Researcher: The target is an ArsR-type helix-turn-helix domain protein, and the site spans a helical surface and the strands beside it. The binder is a nanobody, numbered sequentially rather than by an antibody scheme.

Target sequence: MKNFDYHQLNDIIHSRIRLAIISVLVAVDEAEFNFLKEKVKTTDGNLSVHLRKLDEAEYIDVKKEFIGRKPVSTYRLTKKGRKAFEVYVENLEKLIKGK

Starting binder: QWQLVESGGGLVQAGGSLRLSCTASGFTVSIYDMGWYRQTAGNEREWVAFIFDRGNIYYADSVKGRFTISRDNAKNTVYLQMNSLKPEDTAVYYCATSKNGASDSDESNYYWGQGTPVTVSS

Predicted structure:
């Protein structure tokens, strides 16, 4: 029987809402704030807090620009974020499958 | 308890300068995107200048080269330096931030100050 230390699950990624955010960003190349809000089904404030946590971890990038007369924020996974998610999934699979 | 308080408006002759201030309470200005808007009677508010949390800055074409937005994180304050003022710049000036920290939210989700009137005489 193998021993899995649950402390190996990435704390930044091991969150209902941050997993949801990452899962959307894996499926699309990049996404605007309102698209993420609709897909994750959360409030603007809650989404903003968790996007900030992912940004501080360097797991996402944000591009902020004016398009026409409106500011637009566009989010995407970094290479570091994508790799961290892959490792998280691998570790979670080990826990669930008992490997 | 988020509040934005504008100040520095007044009456000035064309060609003159004013510096507007927007002091925030309840949140930290450097974490949020901040903007200056203006409104004349009977018209919609129009965007003037915007500073993103990352520090990149945008201006409306009508003010580019004359207005400068900046922030002082120690004073939790955003400024609009207005130079070479024209009568067309006469308006009530507002500072604003997105309630949610995301600038592409509807303006109905923004926090707005009370406004500071600016009058530029010919």
């Amino acid at each position: 029987m193998k021993n899995f230390d649950y402390h190996q699950l990435n704390d930044i990624i091991h969150s209902r809402i941050r997993l949801a955010i990452i899962s959307v960003l894996v499926a699309v190349d990049e996404a605007e704030f309102n698209f993420l809000k609709e897909k994750v089904k959360t409030t603007d404030g809650n989404l903003s807090v968790h996007l900030r946590k992912l940004d501080e971890a360097e797991y996402i990038d944000v591009k902020k620009e004016f398009i026409g007369r409106k500011p637009v924020s566009t989010y995407r996974l970094t290479k570091k974020g994508r790799k961290a998610f892959e490792v998280y999934v691998e570790n979670l699979e080990k826990l669930i499958k008992g490997k | 308890q988020w509040q934005l308080v504008e100040s520095g408006g007044g009456l000035v002759q064309a060609g003159g300068s004013l510096r507007l201030s927007c002091t925030a309470s309840g949140f930290t200005v450097s974490i949020y995107d901040m903007g200056w808007y203006r409104q004349t009677a009977g018209n919609e508010r129009e965007w003037v200048a915007f500073i993103f949390d990352r520090g990149n800055i945008y201006y409306a074409d009508s003010v580019k080269g004359r207005f400068t937005i900046s922030r002082d994180n120690a004073k939790n304050t955003v400024y609009l330096q207005m130079n070479s003022l024209k009568p067309e710049d006469t308006a009530v000036y507002y500072c604003a931030t997105s309630k949610n920290g995301a600038s592409d939210s509807d303006e109905s989700n923004y926090y707005w100050g009370q406004g500071t009137p600016v009058t530029v005489s010919s």

How do they fit together?

Modeller: Every structure and effect here is predicted, with no binding measurements behind it. On the strands, binder W47, F50, F52 and Y58 gather around target F66, with F50 and F52 also reaching target P71. Binder D33 and D53 form salt bridges with target K64, and binder R54 with target D55. In CDR3, N100 and S105 hydrogen-bond to target D44.

Researcher: If we introduce F52L, D53G, Y58F and D104F, should we expect the binder to improve?

Modeller: No, expect a decline. The variant has no reliable pose, so only the old contacts offer clues. It gives up the ring lying across target K64, E65, F66 and P71, and an acid paired with K64. Either loss could matter.

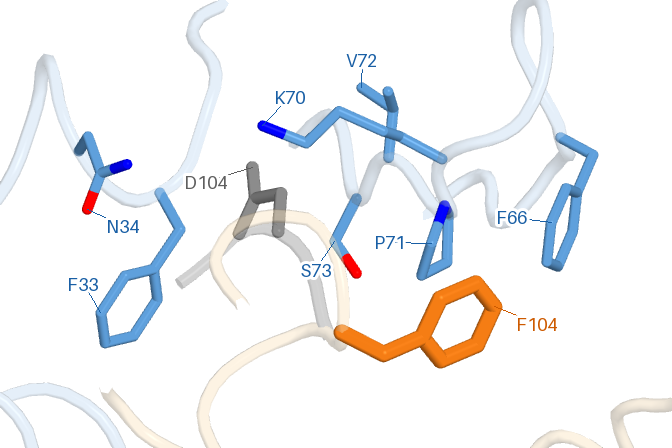
D104F, overlaid on the template's pose near target N34, P71 and V72, with the old side chain gray, the new one orange and target residues blue. Here and below, any dashes link polar atoms that lie close in one sampled model; some don't hold up in repeat predictions, and the text doesn't count them.

Researcher: Do F50Y and S103D reduce the predicted affinity?

Modeller: Yes, they are predicted to reduce it, and the placement becomes uncertain. Both original residues rest against target P71. A hydroxyl and a charge may be unwelcome beside that nonpolar ring.

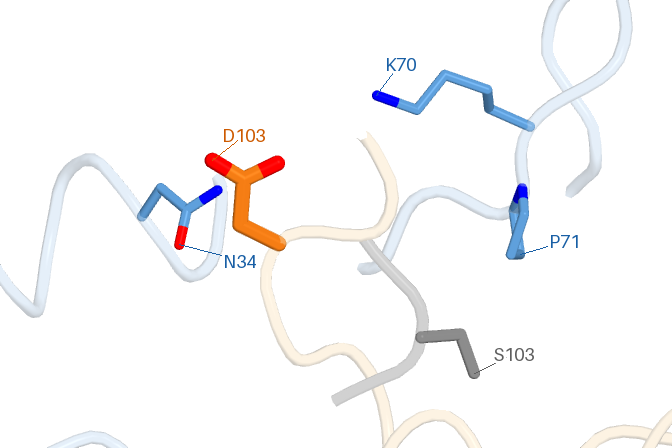
S103D, overlaid on the template's pose beside target N34, K70 and P71.

Researcher: Is the variant with D33G and N100H a better binder than the template, our best design so far?

Modeller: No, it is predicted to be poorer. Glycine cannot keep the salt bridge to target K64, and histidine may not reproduce asparagine's hydrogen bond to target D44. Without a dependable pose, that remains inference.

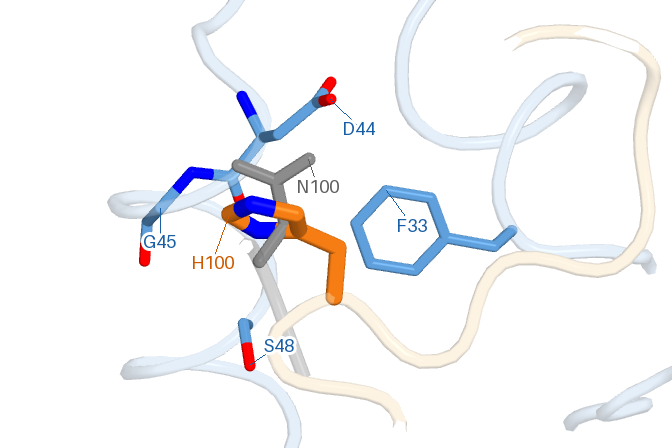
N100H with target F33, D44, G45 and S48.

Researcher: Would Y32E with D33F make a weaker binder?

Modeller: Yes, weaker in the prediction, with no settled pose. Binder Y32 has no steady contact to lose, but D33 pairs with target K64. Removing that acid is again a plausible cost.

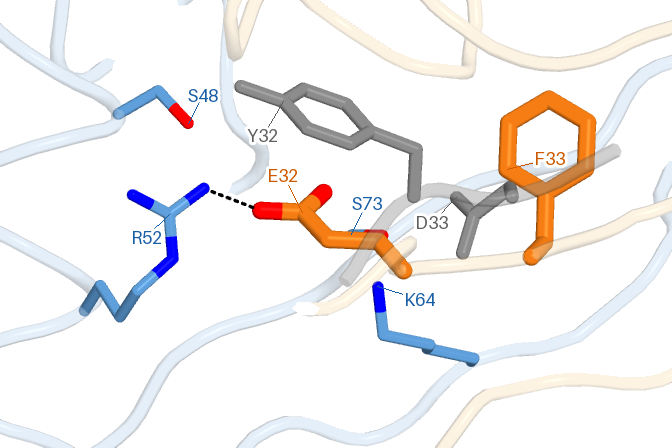
Y32E and D33F with target S48, R52, K64 and S73.

Researcher: Should we expect an improvement from F52H, R54K, Y58W and N100Q?

Modeller: No, expect a decline. These disturb the packing around target F66, the salt bridge to target D55 and the hydrogen bond to target D44 all at once. The new contacts are unresolved, so no single mutation can be blamed.

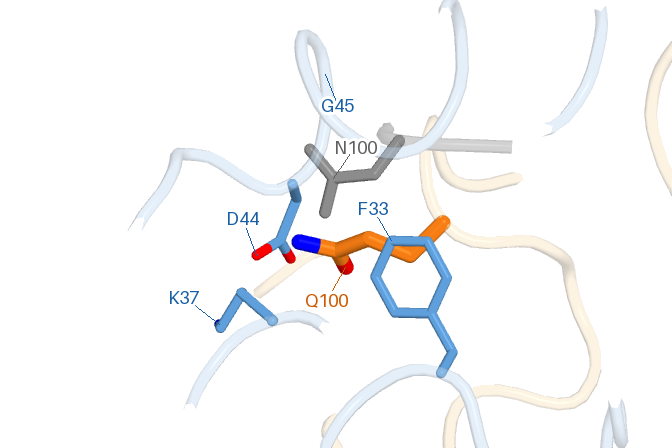
N100Q, overlaid on the template's pose near target F33, K37 and D44.

Researcher: Do F52Q, N100L, G101D and D104L lower the modelled affinity?

Modeller: Yes, modelled affinity falls, and no clear binding mode emerges. Binder position 52 loses its ring against the strands, while leucine at 100 has no side-chain donor for target D44. Both seem unfavorable, and the other mutations' effects cannot be separated out.

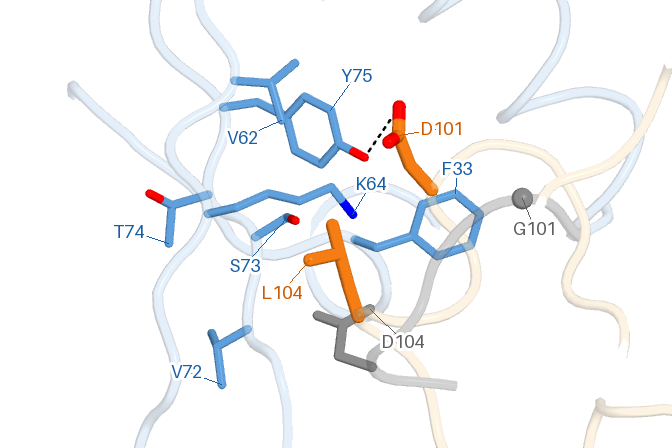
D104L and G101D with target K64, V72, S73 and Y75.

Researcher: Does the S103R and D104S version bind better than the template?

Modeller: No, it is computed to be poorer, and cannot be placed reliably. Arginine may be too bulky where serine meets target P71. Binder D104 sits near target E32, a like charge, but also packs against target V72, so shortening it may sacrifice something useful.

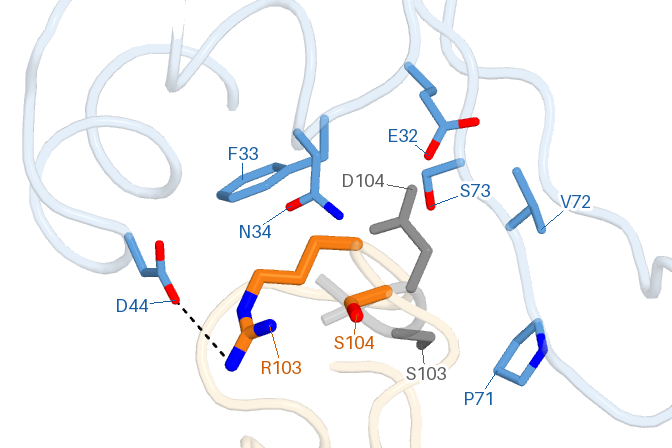
D104S and S103R with target E32, N34, P71 and V72.

Researcher: Would F52I and N100F weaken binding?

Modeller: Yes, weaker binding is predicted. Isoleucine lacks the flat face that binder F52 lays on the strands, and phenylalanine's ring cannot replace the hydrogen bond to target D44. The pose is uncertain, so these explanations are tentative.

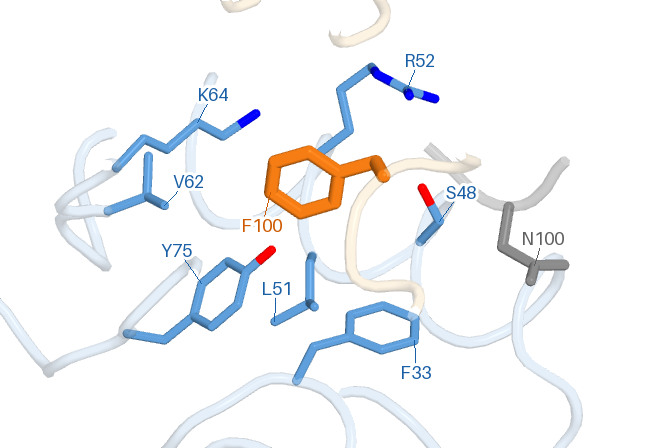
N100F, overlaid on the template's pose near target S48, L51, R52 and Y75.

Researcher: If we introduce I31K and G101E, should we expect the binder to improve?

Modeller: Yes, improvement is expected, and this becomes the template. Binder G101 only grazes target S48 and K64. Glutamate packs against target S48, R52 and Y75, forms a salt bridge with K64, and adds backbone hydrogen bonds to S48 and K64. Binder K31 makes a backbone hydrogen bond to target R52, which isoleucine hardly reaches.

Filling the space beside the helix probably helps, although the mutations arrive together. The gain comes despite binder F50 losing contact with target P71.

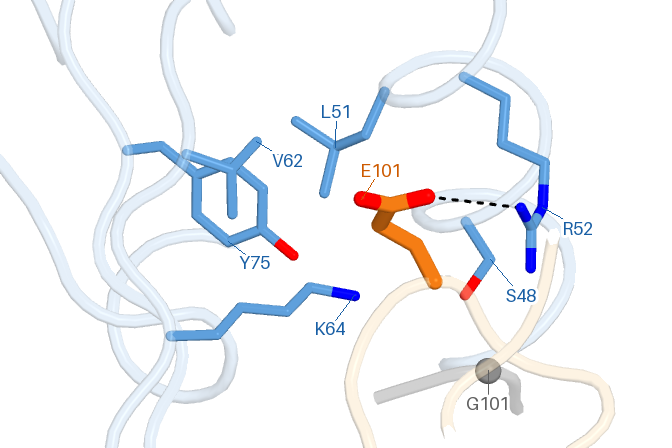
G101E with target S48, R52, K64 and Y75.

Researcher: Do F50I and N100H reduce this template's predicted affinity?

Modeller: Yes, a reduction is predicted. Binder I50 still meets target F66, but its neighbor F52 no longer does. Histidine lies against target D44 and G45 without asparagine's hydrogen bonds to target S48 and R52, and binder E101 slips off target Y75. Both halves of the interface appear to loosen.

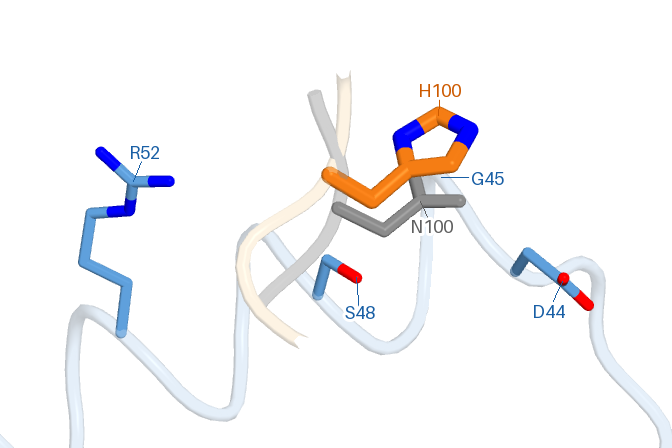
N100H with target D44, G45, S48 and R52.

Researcher: Is the Y58W and E101F variant a better binder than the template?

Modeller: Yes, it is predicted to be better, and both mutations carry forward. Binder F101 gives up the salt bridge to target K64 but extends its packing to target L51, D55 and V62, while retaining S48, R52 and Y75. That suggests a partly nonpolar pocket where a ring can serve in place of a charge. Binder W58 keeps target F66 while leaving E65, and binder F50 regains target P71. Either mutation could supply the gain.

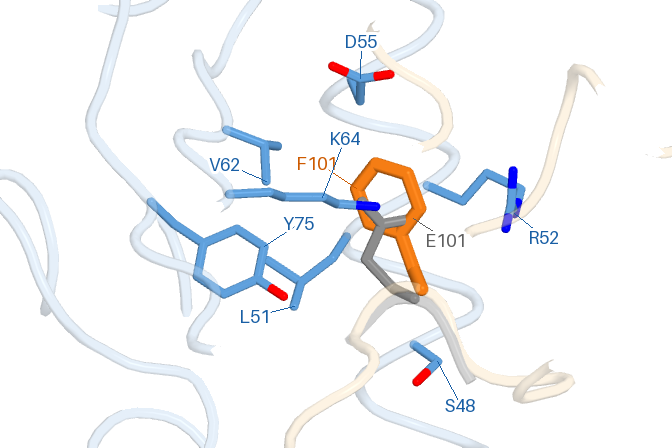
E101F with target L51, R52, D55, V62 and Y75.

Researcher: Would Y32F, F101H, S105G and Y110D make it a weaker binder?

Modeller: Not weaker; stronger, in fact, by prediction, so all four enter the template. Binder H101 keeps most of phenylalanine's packing, losing target V62, and adds side-chain hydrogen bonds to target D55 and Y75. A polar ring seems well matched to this mixed pocket.

The other mutations reduce contact: binder position 32 eases off target R52, 105 off target F33, and 110 loses its faint touch on target P71. Meanwhile binder N100 gains packing on target F33 and a hydrogen bond to target D44. Glycine may let the loop resettle, so histidine cannot take sole credit.

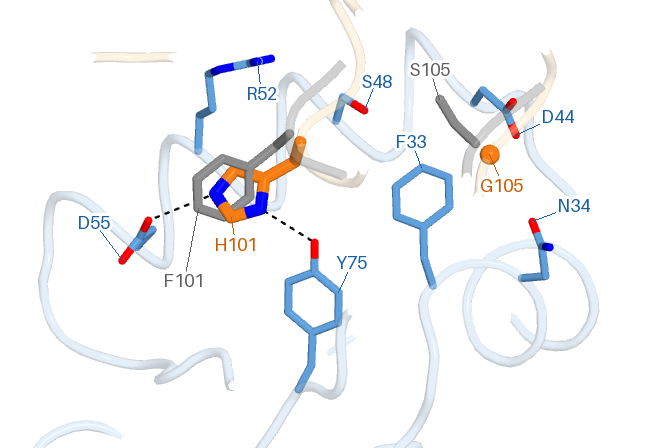
F101H and S105G with target F33, D44, D55 and Y75.

Researcher: With F32Y and W58V, should we expect an improvement?

Modeller: No, expect a large decline. Tyrosine restores packing against target R52, and valine still touches target F66, but binder F52 loses target P71 and binder D53 stops packing against target K64. Tryptophan's broad ring may support the surrounding CDR2 contacts in a way valine cannot.

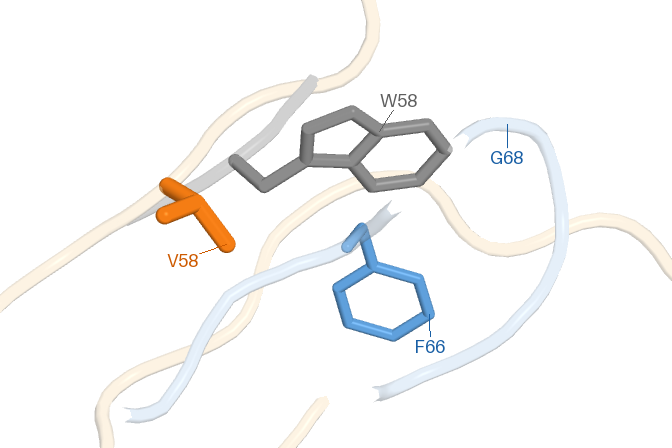
W58V with target F66 and G68.

Researcher: Does F32Y paired with D53E reduce the computed affinity?

Modeller: Yes, computed affinity drops. Tyrosine again reaches target R52. Glutamate preserves the salt bridge to target K64 but loses the packing there, and brings its charge near target D55. The shorter aspartate probably reaches the lysine without that repulsion.

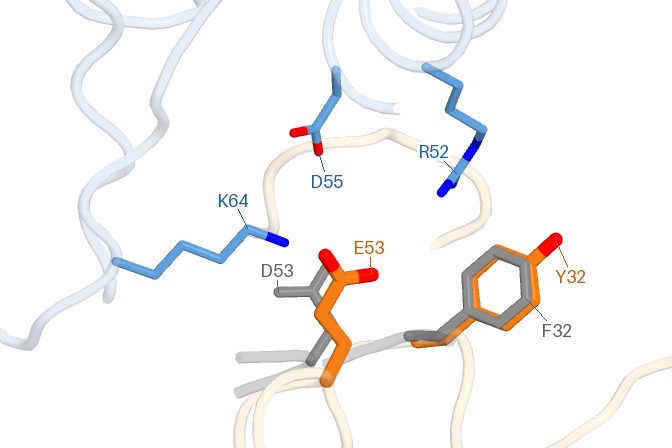
D53E and F32Y with target R52, D55 and K64.

Researcher: Is the F52W and S103R version better than the template?

Modeller: No, it is predicted to be far poorer, with no trustworthy pose. Binder F52 and S103 both contact target P71, and enlarging both could crowd that surface. Each variant replacing F52, whether with something smaller or larger, fares worse, though always alongside other mutations.

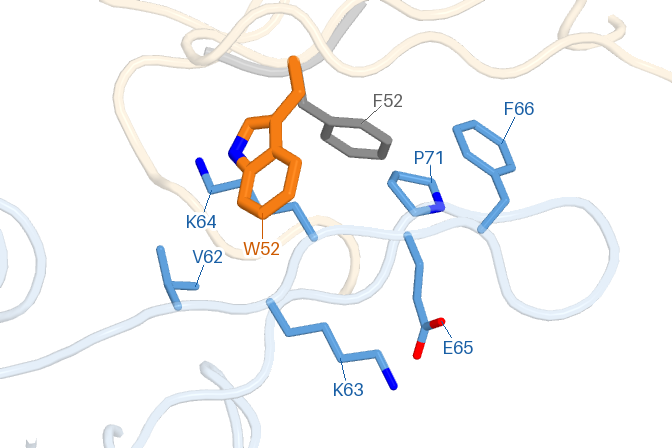
F52W, overlaid on the template's pose beside target K64, E65, F66 and P71.

Researcher: Would F32Y, W58Y, H101G and G105S weaken the binder?

Modeller: Yes, expect much weaker binding. All four restore starting residues, and the pose becomes uncertain. Glycine removes the ring that sits against target L51 and hydrogen-bonds to target D55 and Y75. An empty pocket is a likely cost, though the smaller ring facing target F66 may contribute.

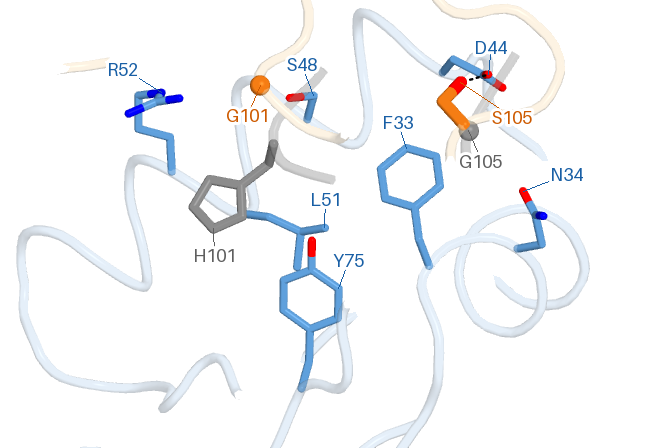
H101G and G105S with target D44, S48, L51, R52 and Y75.

Researcher: If we introduce W58F and D104S, should the binder improve?

Modeller: No, expect a steep decline. Binder F58 still packs on target F66 and adds E65. Serine, however, loses aspartate's packing against target P71 and V72 and its backbone-mediated hydrogen bonds with target N34 and S73. Binder N100 and D106 also lose hydrogen bonds to target D44. Binder D104 may therefore brace CDR3, despite the nearby charge of target E32.

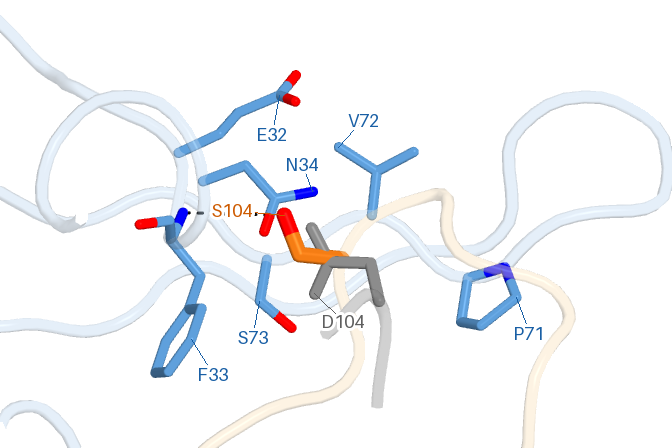
D104S with target E32, N34, P71, V72 and S73.

Researcher: Do W58V and H101Y reduce the predicted affinity?

Modeller: Yes, predicted affinity falls sharply, and the variant has no convincing placement. Tyrosine may be too long to mimic histidine between target D55 and Y75. But W58V also appears in another large decline, so lost coverage of target F66 could be responsible.

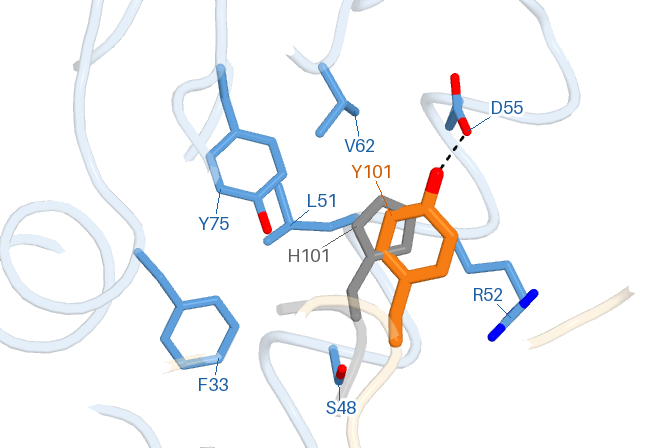
H101Y with target L51, R52, D55, V62 and Y75.

Researcher: Is the W58Y and N100S variant a better binder than the template?

Modeller: No, it is modelled as far poorer. Tyrosine contacts target E65 and F66, but serine only brushes target F33, D44 and S48, giving up asparagine's packing and its hydrogen bond to D44. Target R52 loses backbone hydrogen bonds with binder positions 99 and 100, while gaining one with binder K31. Serine seems too short, although losing tryptophan may also matter.

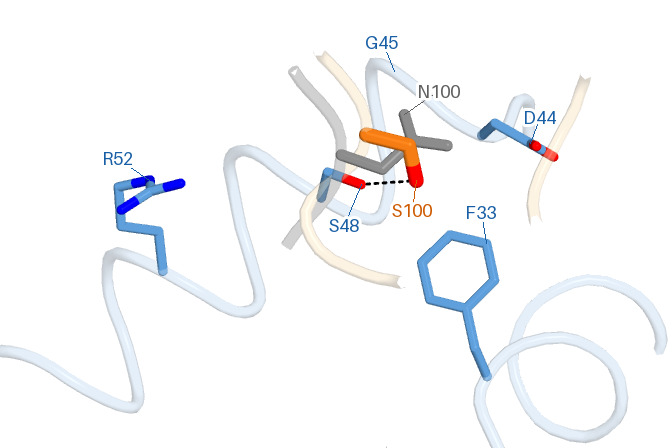
N100S with target F33, D44, S48 and R52.

Researcher: Which design comes out best overall?

Modeller: The template carrying I31K, Y32F, Y58W, G101H, S105G and Y110D, which is predicted to bind far better than the starting design.

Final sequence: QWQLVESGGGLVQAGGSLRLSCTASGFTVSKFDMGWYRQTAGNEREWVAFIFDRGNIWYADSVKGRFTISRDNAKNTVYLQMNSLKPEDTAVYYCATSKNHASDGDESNDYWGQGTPVTVSS

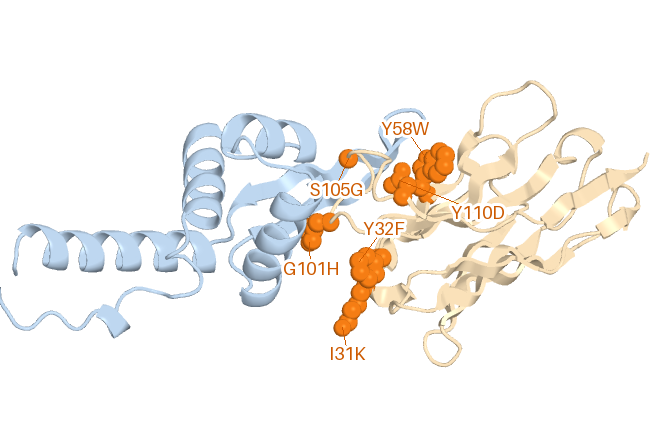
The whole final complex, with the target pale blue, the binder pale orange and side chains that differ from the start as orange spheres.

Researcher: What does this target want from a binder?

Modeller: The predictions favor an aromatic cluster around target F66 and P71, built from binder W47, F50, F52 and W58. They favor short acids at binder 33 and 53 for target K64, with binder R54 facing target D55. In CDR3, they favor filling the pocket by target L51, D55 and Y75 from position 101, where the best design has a histidine that both packs and hydrogen-bonds. Around it, keep binder N100 for target D44, a small residue at binder 103, and binder D104 against the strands.

Because every variant combines mutations, these preferences are inferred. With that caution, the predictions argue against replacing binder F52 or N100, shrinking W58 or D104, removing or lengthening the acid at 53, putting a charge at 103, or leaving position 101 without a side chain.